# Mutating an antibody Fv against an anti-sigma factor antagonist

An arginine on a target helix, met by a cluster of antibody carboxylates, marked this site on an anti-sigma factor antagonist from Bacillota. Every structure and binding effect below was computed by prediction, not measured.

Target: MDIRSEKVGDVLVVRVSGELDLATAGEFRHRVDADLDRFGSRDVVIDFSELGFLDSSGLGALLGRYRRVAERGGRVAVSGCAPHVRRVLELSGVMRIIACHPSVREAVAAFGGDTSSASGGGVP

Starting Fv: VH: EVQLVESGGGLVQPGGSLRLSCAASGFTYSGLEIHWVRQAPGKGLEWVAYIDDDIDLIYYADSVKGRFTISADTSKNTAYLQMNSLRAEDTAVYYCARNYGVDDDFYFDLDYWGQGTLVTVSS VL: DIQMTQSPSSLSASVGDRVTITCRASQSIGYNLAWYQQKPGKAPKLLIYSVSTRASGVPSRFSGSRSGTDFTLTISSLQPEDFATYYCQQHLFFRATFGQGTKVEIK

Structure prediction before any mutation:
Amino acid sequence: MDIRSEKVGDVLVVRVSGELDLATAGEFRHRVDADLDRFGSRDVVIDFSELGFLDSSGLGALLGRYRRVAERGGRVAVSGCAPHVRRVLELSGVMRIIACHPSVREAVAAFGGDTSSASGGGVP
Amino acid sequence: EVQLVESGGGLVQPGGSLRLSCAASGFTYSGLEIHWVRQAPGKGLEWVAYIDDDIDLIYYADSVKGRFTISADTSKNTAYLQMNSLRAEDTAVYYCARNYGVDDDFYFDLDYWGQGTLVTVSS
Amino acid sequence: DIQMTQSPSSLSASVGDRVTITCRASQSIGYNLAWYQQKPGKAPKLLIYSVSTRASGVPSRFSGSRSGTDFTLTISSLQPEDFATYYCQQHLFFRATFGQGTKVEIK
Repeated sequence: MDIRSEKVGDVLVVRVSGELDLATAGEFRHRVDADLDRFGSRDVVIDFSELGFLDSSGLGALLGRYRRVAERGGRVAVSGCAPHVRRVLELSGVMRIIACHPSVREAVAAFGGDTSSASGGGVP
Repeated sequence: EVQLVESGGGLVQPGGSLRLSCAASGFTYSGLEIHWVRQAPGKGLEWVAYIDDDIDLIYYADSVKGRFTISADTSKNTAYLQMNSLRAEDTAVYYCARNYGVDDDFYFDLDYWGQGTLVTVSS
Repeated sequence: DIQMTQSPSSLSASVGDRVTITCRASQSIGYNLAWYQQKPGKAPKLLIYSVSTRASGVPSRFSGSRSGTDFTLTISSLQPEDFATYYCQQHLFFRATFGQGTKVEIK
């Protein structure tokens, strides 16, 4: 697993490549939590565009980040899911509480949309 | 230490309702993460429902969906299972169990269990 | 739904024997598998999670392994206190499914 973080506006963007599973969930958790603190961000986009595998251990780590961010009044979204990764999110019901967008740009724009009239579009 | 105590079991006629409680103590999480698991006499384990009240995440087994409702009252450190339209096949010992958690991650491994409460559905 | 087929349904063994219990998943579940021990009249107890990680306080004679969709619980030297029923459990989509159980009887 490779993980890279950057700030786009006021949003932390965390790009994850490889596999998010039992073996890698700990590193994911540590890095996201540390980067939320380091960048001072409330909102985070997890970019799965280069993610090849996701299982329930990885989902558990993602939901843990959702809980932590929500406790701080922030929002979590994911972006760029390949069809098989999106299917895992759909079957688990996670998309009910974490929006999935086609790209990082669209996910970040959705967080900024509270100042514009064009907000509220979720990914069907 | 973590303790879970179920209550509310008893004898009920088919079509009736019953509410089970799971009182938790020694809790170290920000919300309640509780499973219900049942075991019919002489049979294996069957998972029933899960709640994480902190993030409003709820799951049900297909066998109980639409008839059972899981809920929680964090001020009382208690989870509930409302069972409606009860059938003979719902007869079981009902356990509540804690969802194993490390660093706020979700694991569906059940590390602490209550003693169980018997529900008997019989005419 | 993911089905867990557990075998054998029961076995008898002597103290000191090596005991092996198998679960087969109907599809790939990765490492999303746990083992529980249940003694008569008691609630289940978590033994092993994530295929091979022993829960706190579980003796080292208990071990777990995986080969594809086949999962194995091994008791390397059976003790009198190991008389129990054992269940595997998968949780790949946050919906748990238990195997049917294996009853271990001490001769």

Numbering is sequential along each chain, and residues without a heavy-chain or light-chain label are the target's. The arginine, R67, lay in a helical stretch that also presented S56, G60, L63 and R65. Each variant was built on the best design so far, the baseline, and only favorable variants were carried forward.

## Heavy-chain F106->P + light-chain G30->R

Heavy-chain F106, in CDR-H3, lay against G60, L63, G64 and R67, with a backbone hydrogen bond to G60. Light-chain G30, in CDR-L1, had no steady contact. The pair was computed to be favorable and became the baseline. The proline retained G60 and L63, while the new arginine met F53 and formed salt bridges with E19 and D21. Complementing that acidic loop may have helped.

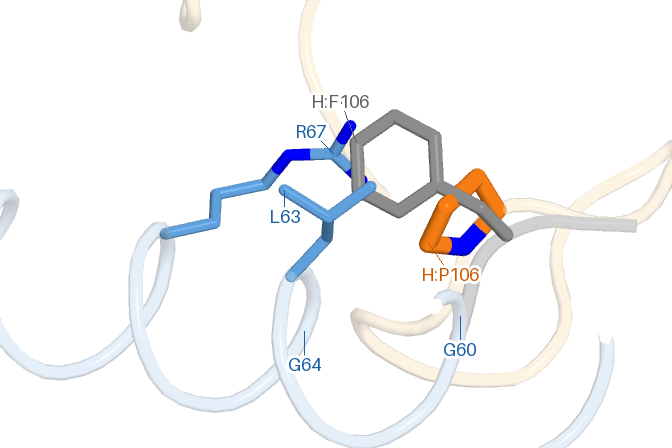
Heavy-chain F106->P beside G60, L63, G64 and R67, with the old side chain gray, the new one orange and target residues blue. Each close-up shows one of several predicted models, with close polar atoms joined by dashes; the text counts only contacts that most of the models share.

## Heavy-chain G101->E + D103->N

In CDR-H3, heavy-chain G101 made no steady contact, and heavy-chain D103 formed a salt bridge with R29. The change was computed to be favorable and was kept. The asparagine still touched R29, but the glutamate found no steady partner in this model, so the contacts did not explain the gain.

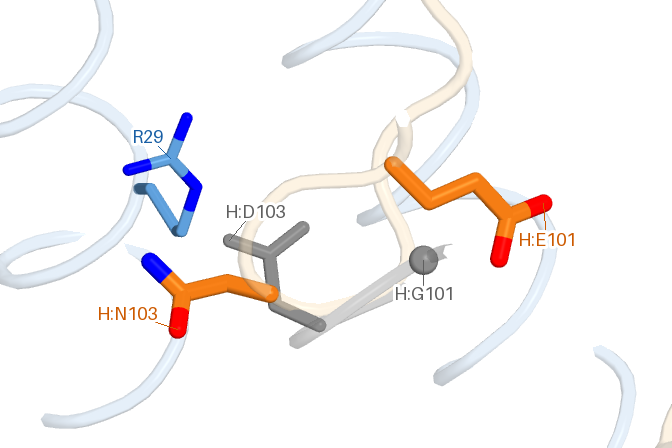
Heavy-chain G101->E + D103->N, shown with R29.

## Heavy-chain D105->N + light-chain R30->Y

Heavy-chain D105 paired with R29 and R65 and rested against G60 and A61. Light-chain R30 engaged E19, D21 and F53. Replacing both was computed to be strongly unfavorable. The variant could not be placed reliably on the target, possibly because complementary charges had been removed from both chains.

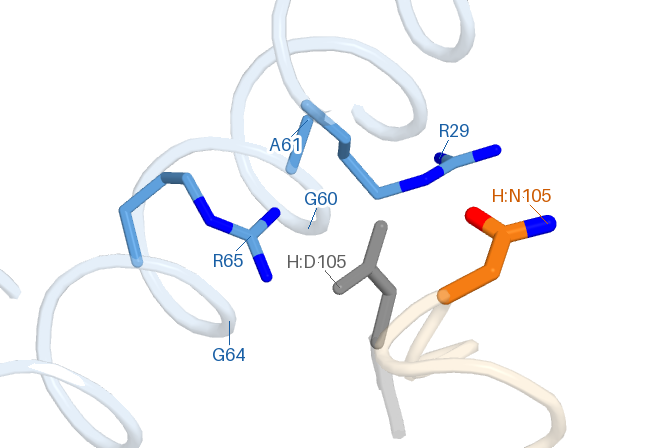
Heavy-chain D105->N with R29, G60, A61, G64 and R65.

## Heavy-chain I55->V + D56->Y

In CDR-H2, heavy-chain I55 contacted L63, Y66, R67 and I97, and heavy-chain D56 made a backbone hydrogen bond to R96. The computed effect was highly unfavorable. The shorter valine lost L63, and the tyrosine only grazed R96. Either loss could have contributed.

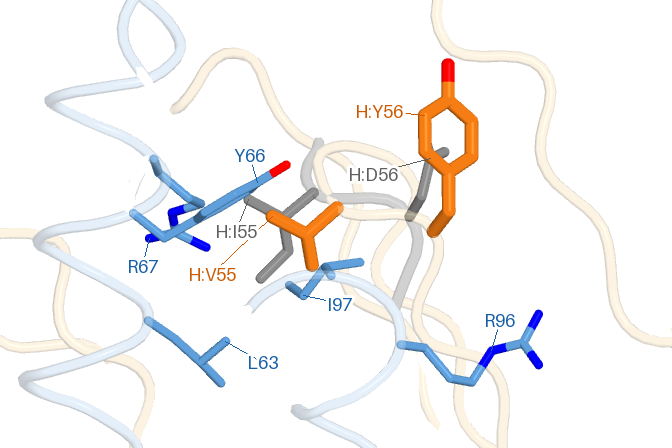
Heavy-chain I55->V + D56->Y with L63, Y66, R67, R96 and I97.

## Heavy-chain L57->M + D105->M

Heavy-chain L57 brushed L63, S92, G93, V94, R96 and I97, while heavy-chain D105 bridged R29 and R65. This variant was computed to be very unfavorable. Heavy-chain M57 settled against L63 and I97, but heavy-chain M105 had no steady contact, and its loop neighbors lost touch with R29 and G60. The missing carboxylate probably outweighed any added packing.

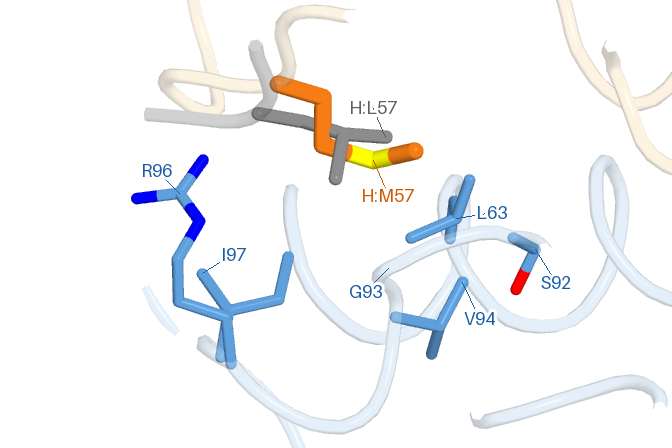
Heavy-chain L57->M with L63, S92, G93, V94, R96 and I97.

## Heavy-chain D105->Y + light-chain R95->F

Aromatic rings replaced heavy-chain D105, the partner of R29 and R65, and light-chain R95, which touched L91 from CDR-L3. The result was computed to be markedly unfavorable. The tyrosine lay along G60, L63 and G64 and hydrogen-bonded to R67, while the phenylalanine made no steady contact. Heavy-chain D104 took over the pairing with R29, apparently without making up for the losses.

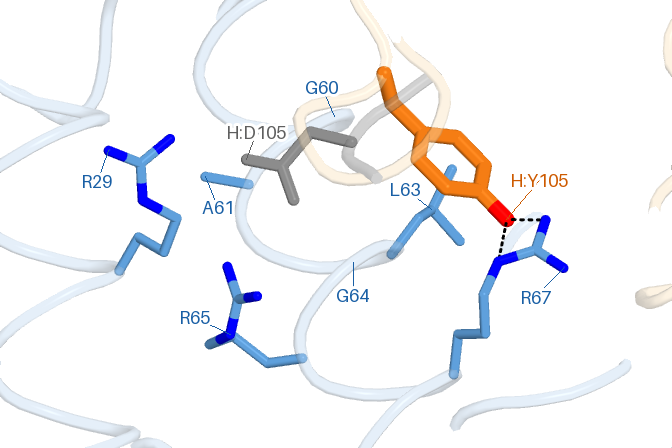
Heavy-chain D105->Y with R29, G60, A61, L63, G64, R65 and R67.

## Heavy-chain F108->W + light-chain L92->F

Heavy-chain F108 had no steady contact. Light-chain L92 touched D55 and shared a backbone hydrogen bond with S56. Enlarging both was computed to be favorable, giving a new baseline. The tryptophan reached S56 and L63, and the phenylalanine added F53 while keeping the leucine's contacts. The larger rings probably filled unused space.

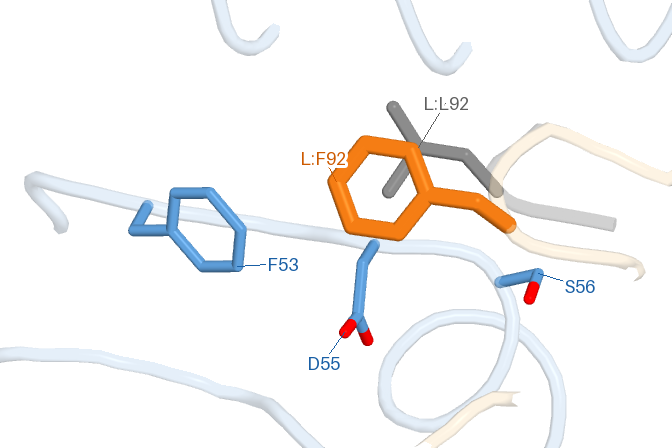
Light-chain L92->F with F53, D55 and S56.

## Heavy-chain L57->M + D105->Y

Heavy-chain L57 now lay against L63 and V94, and heavy-chain D105 still paired with R29 and R65. Together the mutations were computed to be strongly unfavorable. No dependable binding pose emerged. Loss of the aspartate was a plausible cause, although the methionine's effect was never isolated.

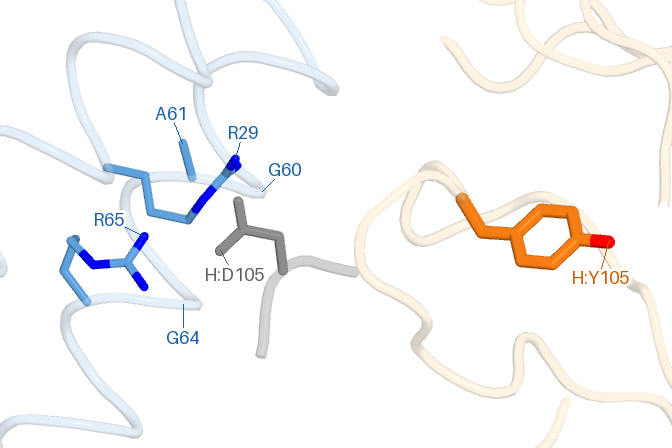
Heavy-chain D105->Y, laid onto the earlier design's pose, with R29, G60, A61, G64 and R65.

## Heavy-chain D104->E + D105->P + P106->W

Heavy-chain D104 contacted G64, R67 and R68, heavy-chain D105 bridged R29 and R65, and heavy-chain P106 touched G60, L63 and R67. Rewriting this stretch was computed to be highly unfavorable. The glutamate inherited R29 and R65, the new proline met L63, G64 and R67, and the new tryptophan reached S56, L59, L63 and S92. Heavy-chain W108 lost its contacts, and heavy-chain E101 lost a salt bridge to R67 present in the baseline. The loop seemed to have shifted register, suggesting that the acid's position mattered as well as its charge.

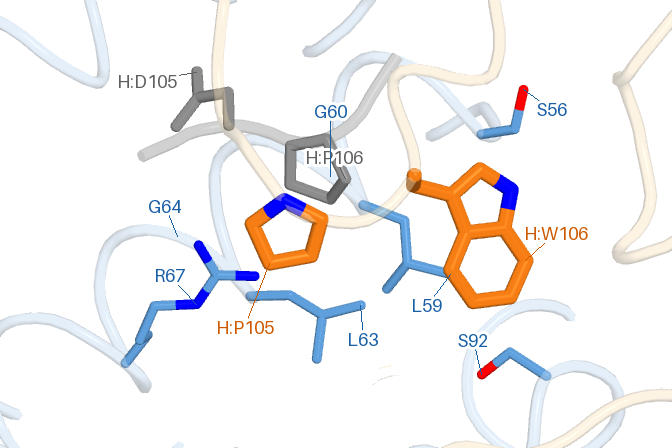
Heavy-chain D105->P + P106->W, with the old binder laid onto the new pose, beside S56, L59, G60, L63, G64, R67 and S92.

## Heavy-chain D52->N + I55->T

Heavy-chain D52 formed a salt bridge with R67, and heavy-chain I55 contacted L63, Y66 and I97. The computed outcome was very unfavorable. The asparagine had no steady contact, and the threonine lost L63. R67 switched to heavy-chain D54, leaving heavy-chain E33 and E101 as well. Disruption of this acidic cluster may have added to the cost of poorer packing.

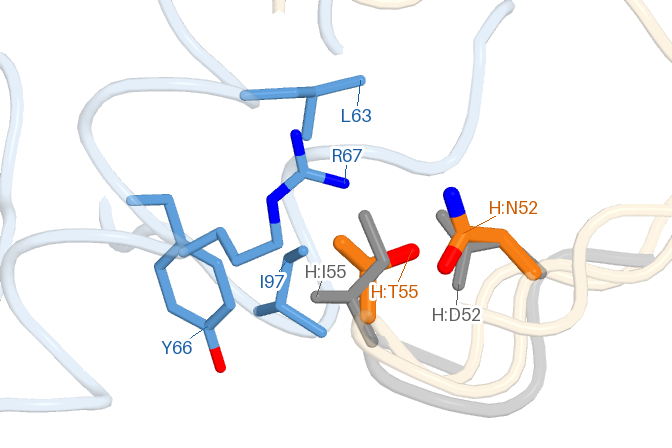
Heavy-chain D52->N + I55->T with L63, Y66, R67 and I97.

## Heavy-chain I55->A + light-chain F94->G

Heavy-chain I55 covered L63, Y66 and I97, while light-chain F94 lay against L59 and S92. Trimming both was computed to be unfavorable. The alanine kept only Y66, and the glycine scarcely reached S56 and L59, so lost hydrophobic contact was the likely cause.

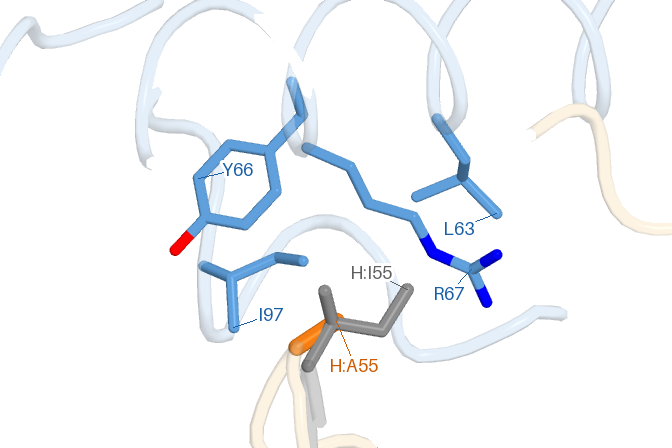
Heavy-chain I55->A with L63, Y66, R67 and I97.

## Heavy-chain D52->W + light-chain R30->L

Heavy-chain D52 paired with R67, and light-chain R30 with E19 and D21 beside F53. Hydrophobic replacements were computed to be sharply unfavorable. The tryptophan touched L63 and R67, and the leucine retained F53, but their salt bridges were gone. R67 again left heavy-chain E33 and E101 for heavy-chain D54. Nonpolar contact seemed a poor substitute for charge pairing here.

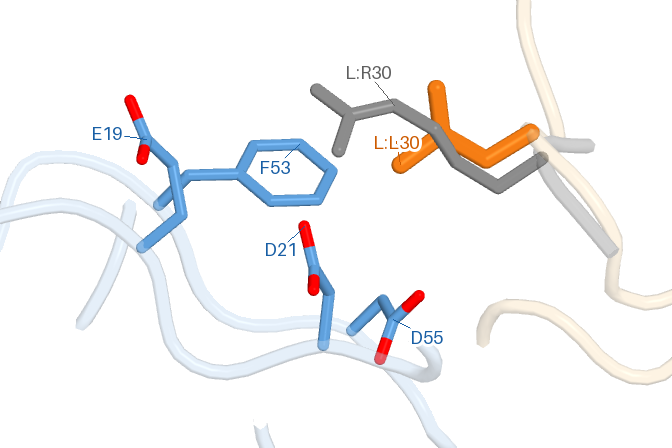
Light-chain R30->L with E19, D21, F53 and D55.

## Heavy-chain D54->Y + light-chain R30->D

Heavy-chain D54 only skimmed R67, whereas light-chain R30 engaged E19, D21 and F53. This combination was computed to be strongly unfavorable. The tyrosine rested against R67 and E71, but the new aspartate sat close to D21 and D55. Exchanging attraction for repulsion probably accounted for much of the decline.

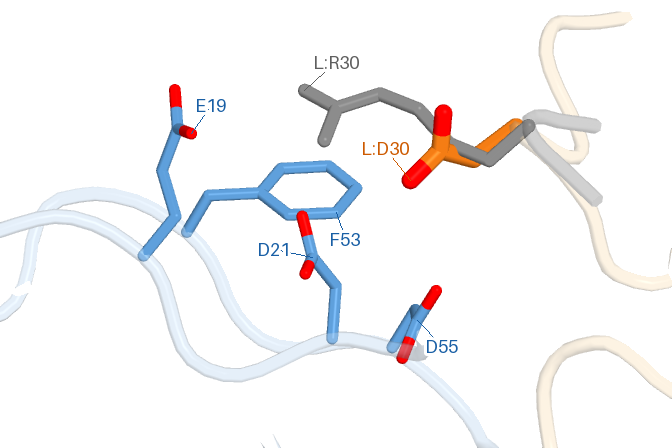
Light-chain R30->D with E19, D21, F53 and D55.

## Heavy-chain E33->F + light-chain H91->R + F93->L

Heavy-chain E33, in CDR-H1, formed a salt bridge with R67. Light-chain H91 made a backbone hydrogen bond to S56, and light-chain F93 touched V88. The set was computed to be favorable and became the baseline. The arginine kept the backbone bond and added hydrogen bonds to S56 and S57, the leucine met L91, and heavy-chain Y50 bonded to the S92 backbone. Heavy-chain F33 had no steady contact. The gains may have offset the lost bridge, particularly as R67 retained other acidic partners.

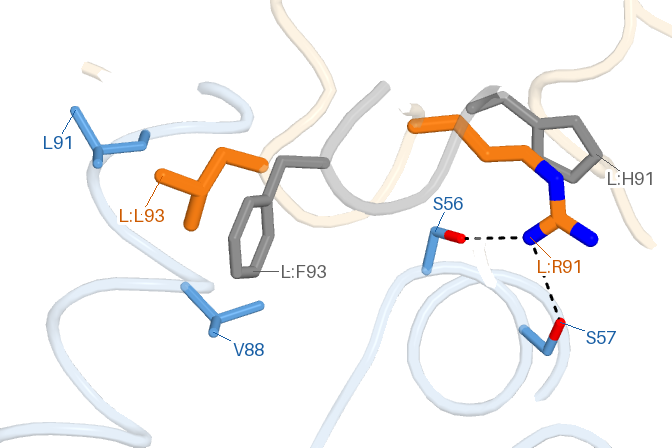
Light-chain H91->R + F93->L with S56, S57, V88 and L91.

## Heavy-chain I58->T + D109->E

Heavy-chain I58 lightly touched G93 and R96, and heavy-chain D109 made no steady contact. The mutations were computed to be essentially neutral and were not retained. Both replacements stayed as peripheral as the originals, which probably explained the small effect.

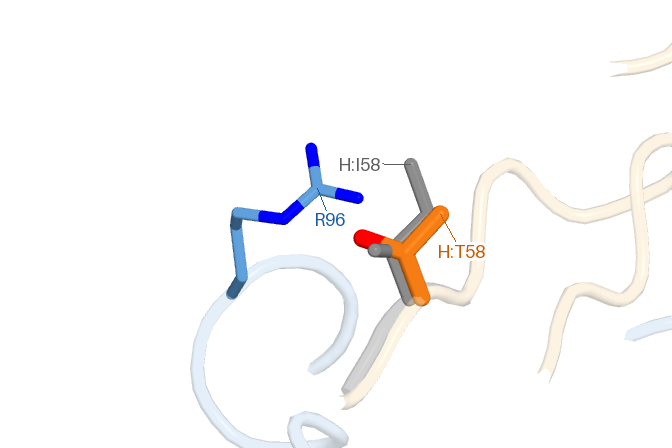
Heavy-chain I58->T, shown with R96.

## Heavy-chain I55->F + Y59->W

Heavy-chain I55 contacted Y66 and I97, and heavy-chain Y59 lay against L91 and S92. The bulkier pair was computed to be unfavorable. The phenylalanine traded I97 for R67, the tryptophan moved to G93 and R96, and heavy-chain D52 lost its salt bridge. The rings may have been too large to preserve the fit of CDR-H2.

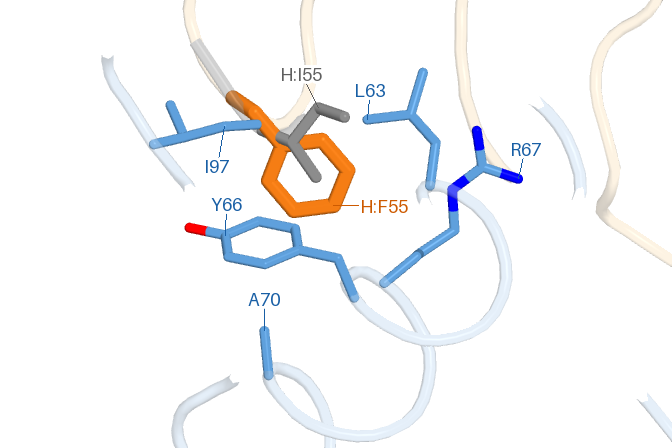
Heavy-chain I55->F with L63, Y66, R67, A70 and I97.

## The resulting design

The best design carried heavy-chain E33->F + G101->E + D103->N + F106->P + F108->W and light-chain G30->R + H91->R + L92->F + F93->L. Its interface was confidently modelled, and its predicted binding was far more favorable than that of the starting Fv.

Final Fv: VH: EVQLVESGGGLVQPGGSLRLSCAASGFTYSGLFIHWVRQAPGKGLEWVAYIDDDIDLIYYADSVKGRFTISADTSKNTAYLQMNSLRAEDTAVYYCARNYEVNDDPYWDLDYWGQGTLVTVSS VL: DIQMTQSPSSLSASVGDRVTITCRASQSIRYNLAWYQQKPGKAPKLLIYSVSTRASGVPSRFSGSRSGTDFTLTISSLQPEDFATYYCQQRFLFRATFGQGTKVEIK

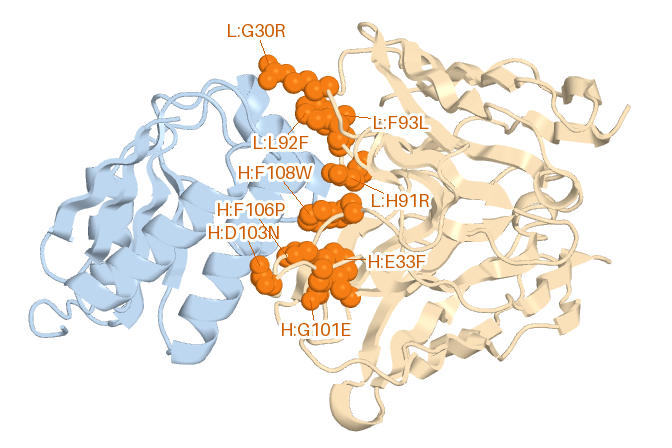
The final complex, with the target pale blue, the binder pale orange and side chains that differ from the start as orange spheres.

## What the predictions favored

Mutations were always combined, so preferences at single positions remained inferences. The predictions favored complementary charges: heavy-chain D105 for R29 and R65, heavy-chain D52 and E101 for R67, and light-chain R30 for the acidic loop at E19 and D21.

Elsewhere they favored well-fitted nonpolar side chains: heavy-chain I55 against Y66 and I97, heavy-chain P106 and W108 over L63, light-chain F92 beside F53, and light-chain L93 and F94 across L91, V88 and L59. The serines S56 and S57 suited a long hydrogen-bond donor, light-chain R91.

The predictions argued against removing the charge at heavy-chain 52 or 105 or light-chain 30, placing an acid near D21 and D55, shrinking or enlarging heavy-chain I55, and shifting the register of CDR-H3.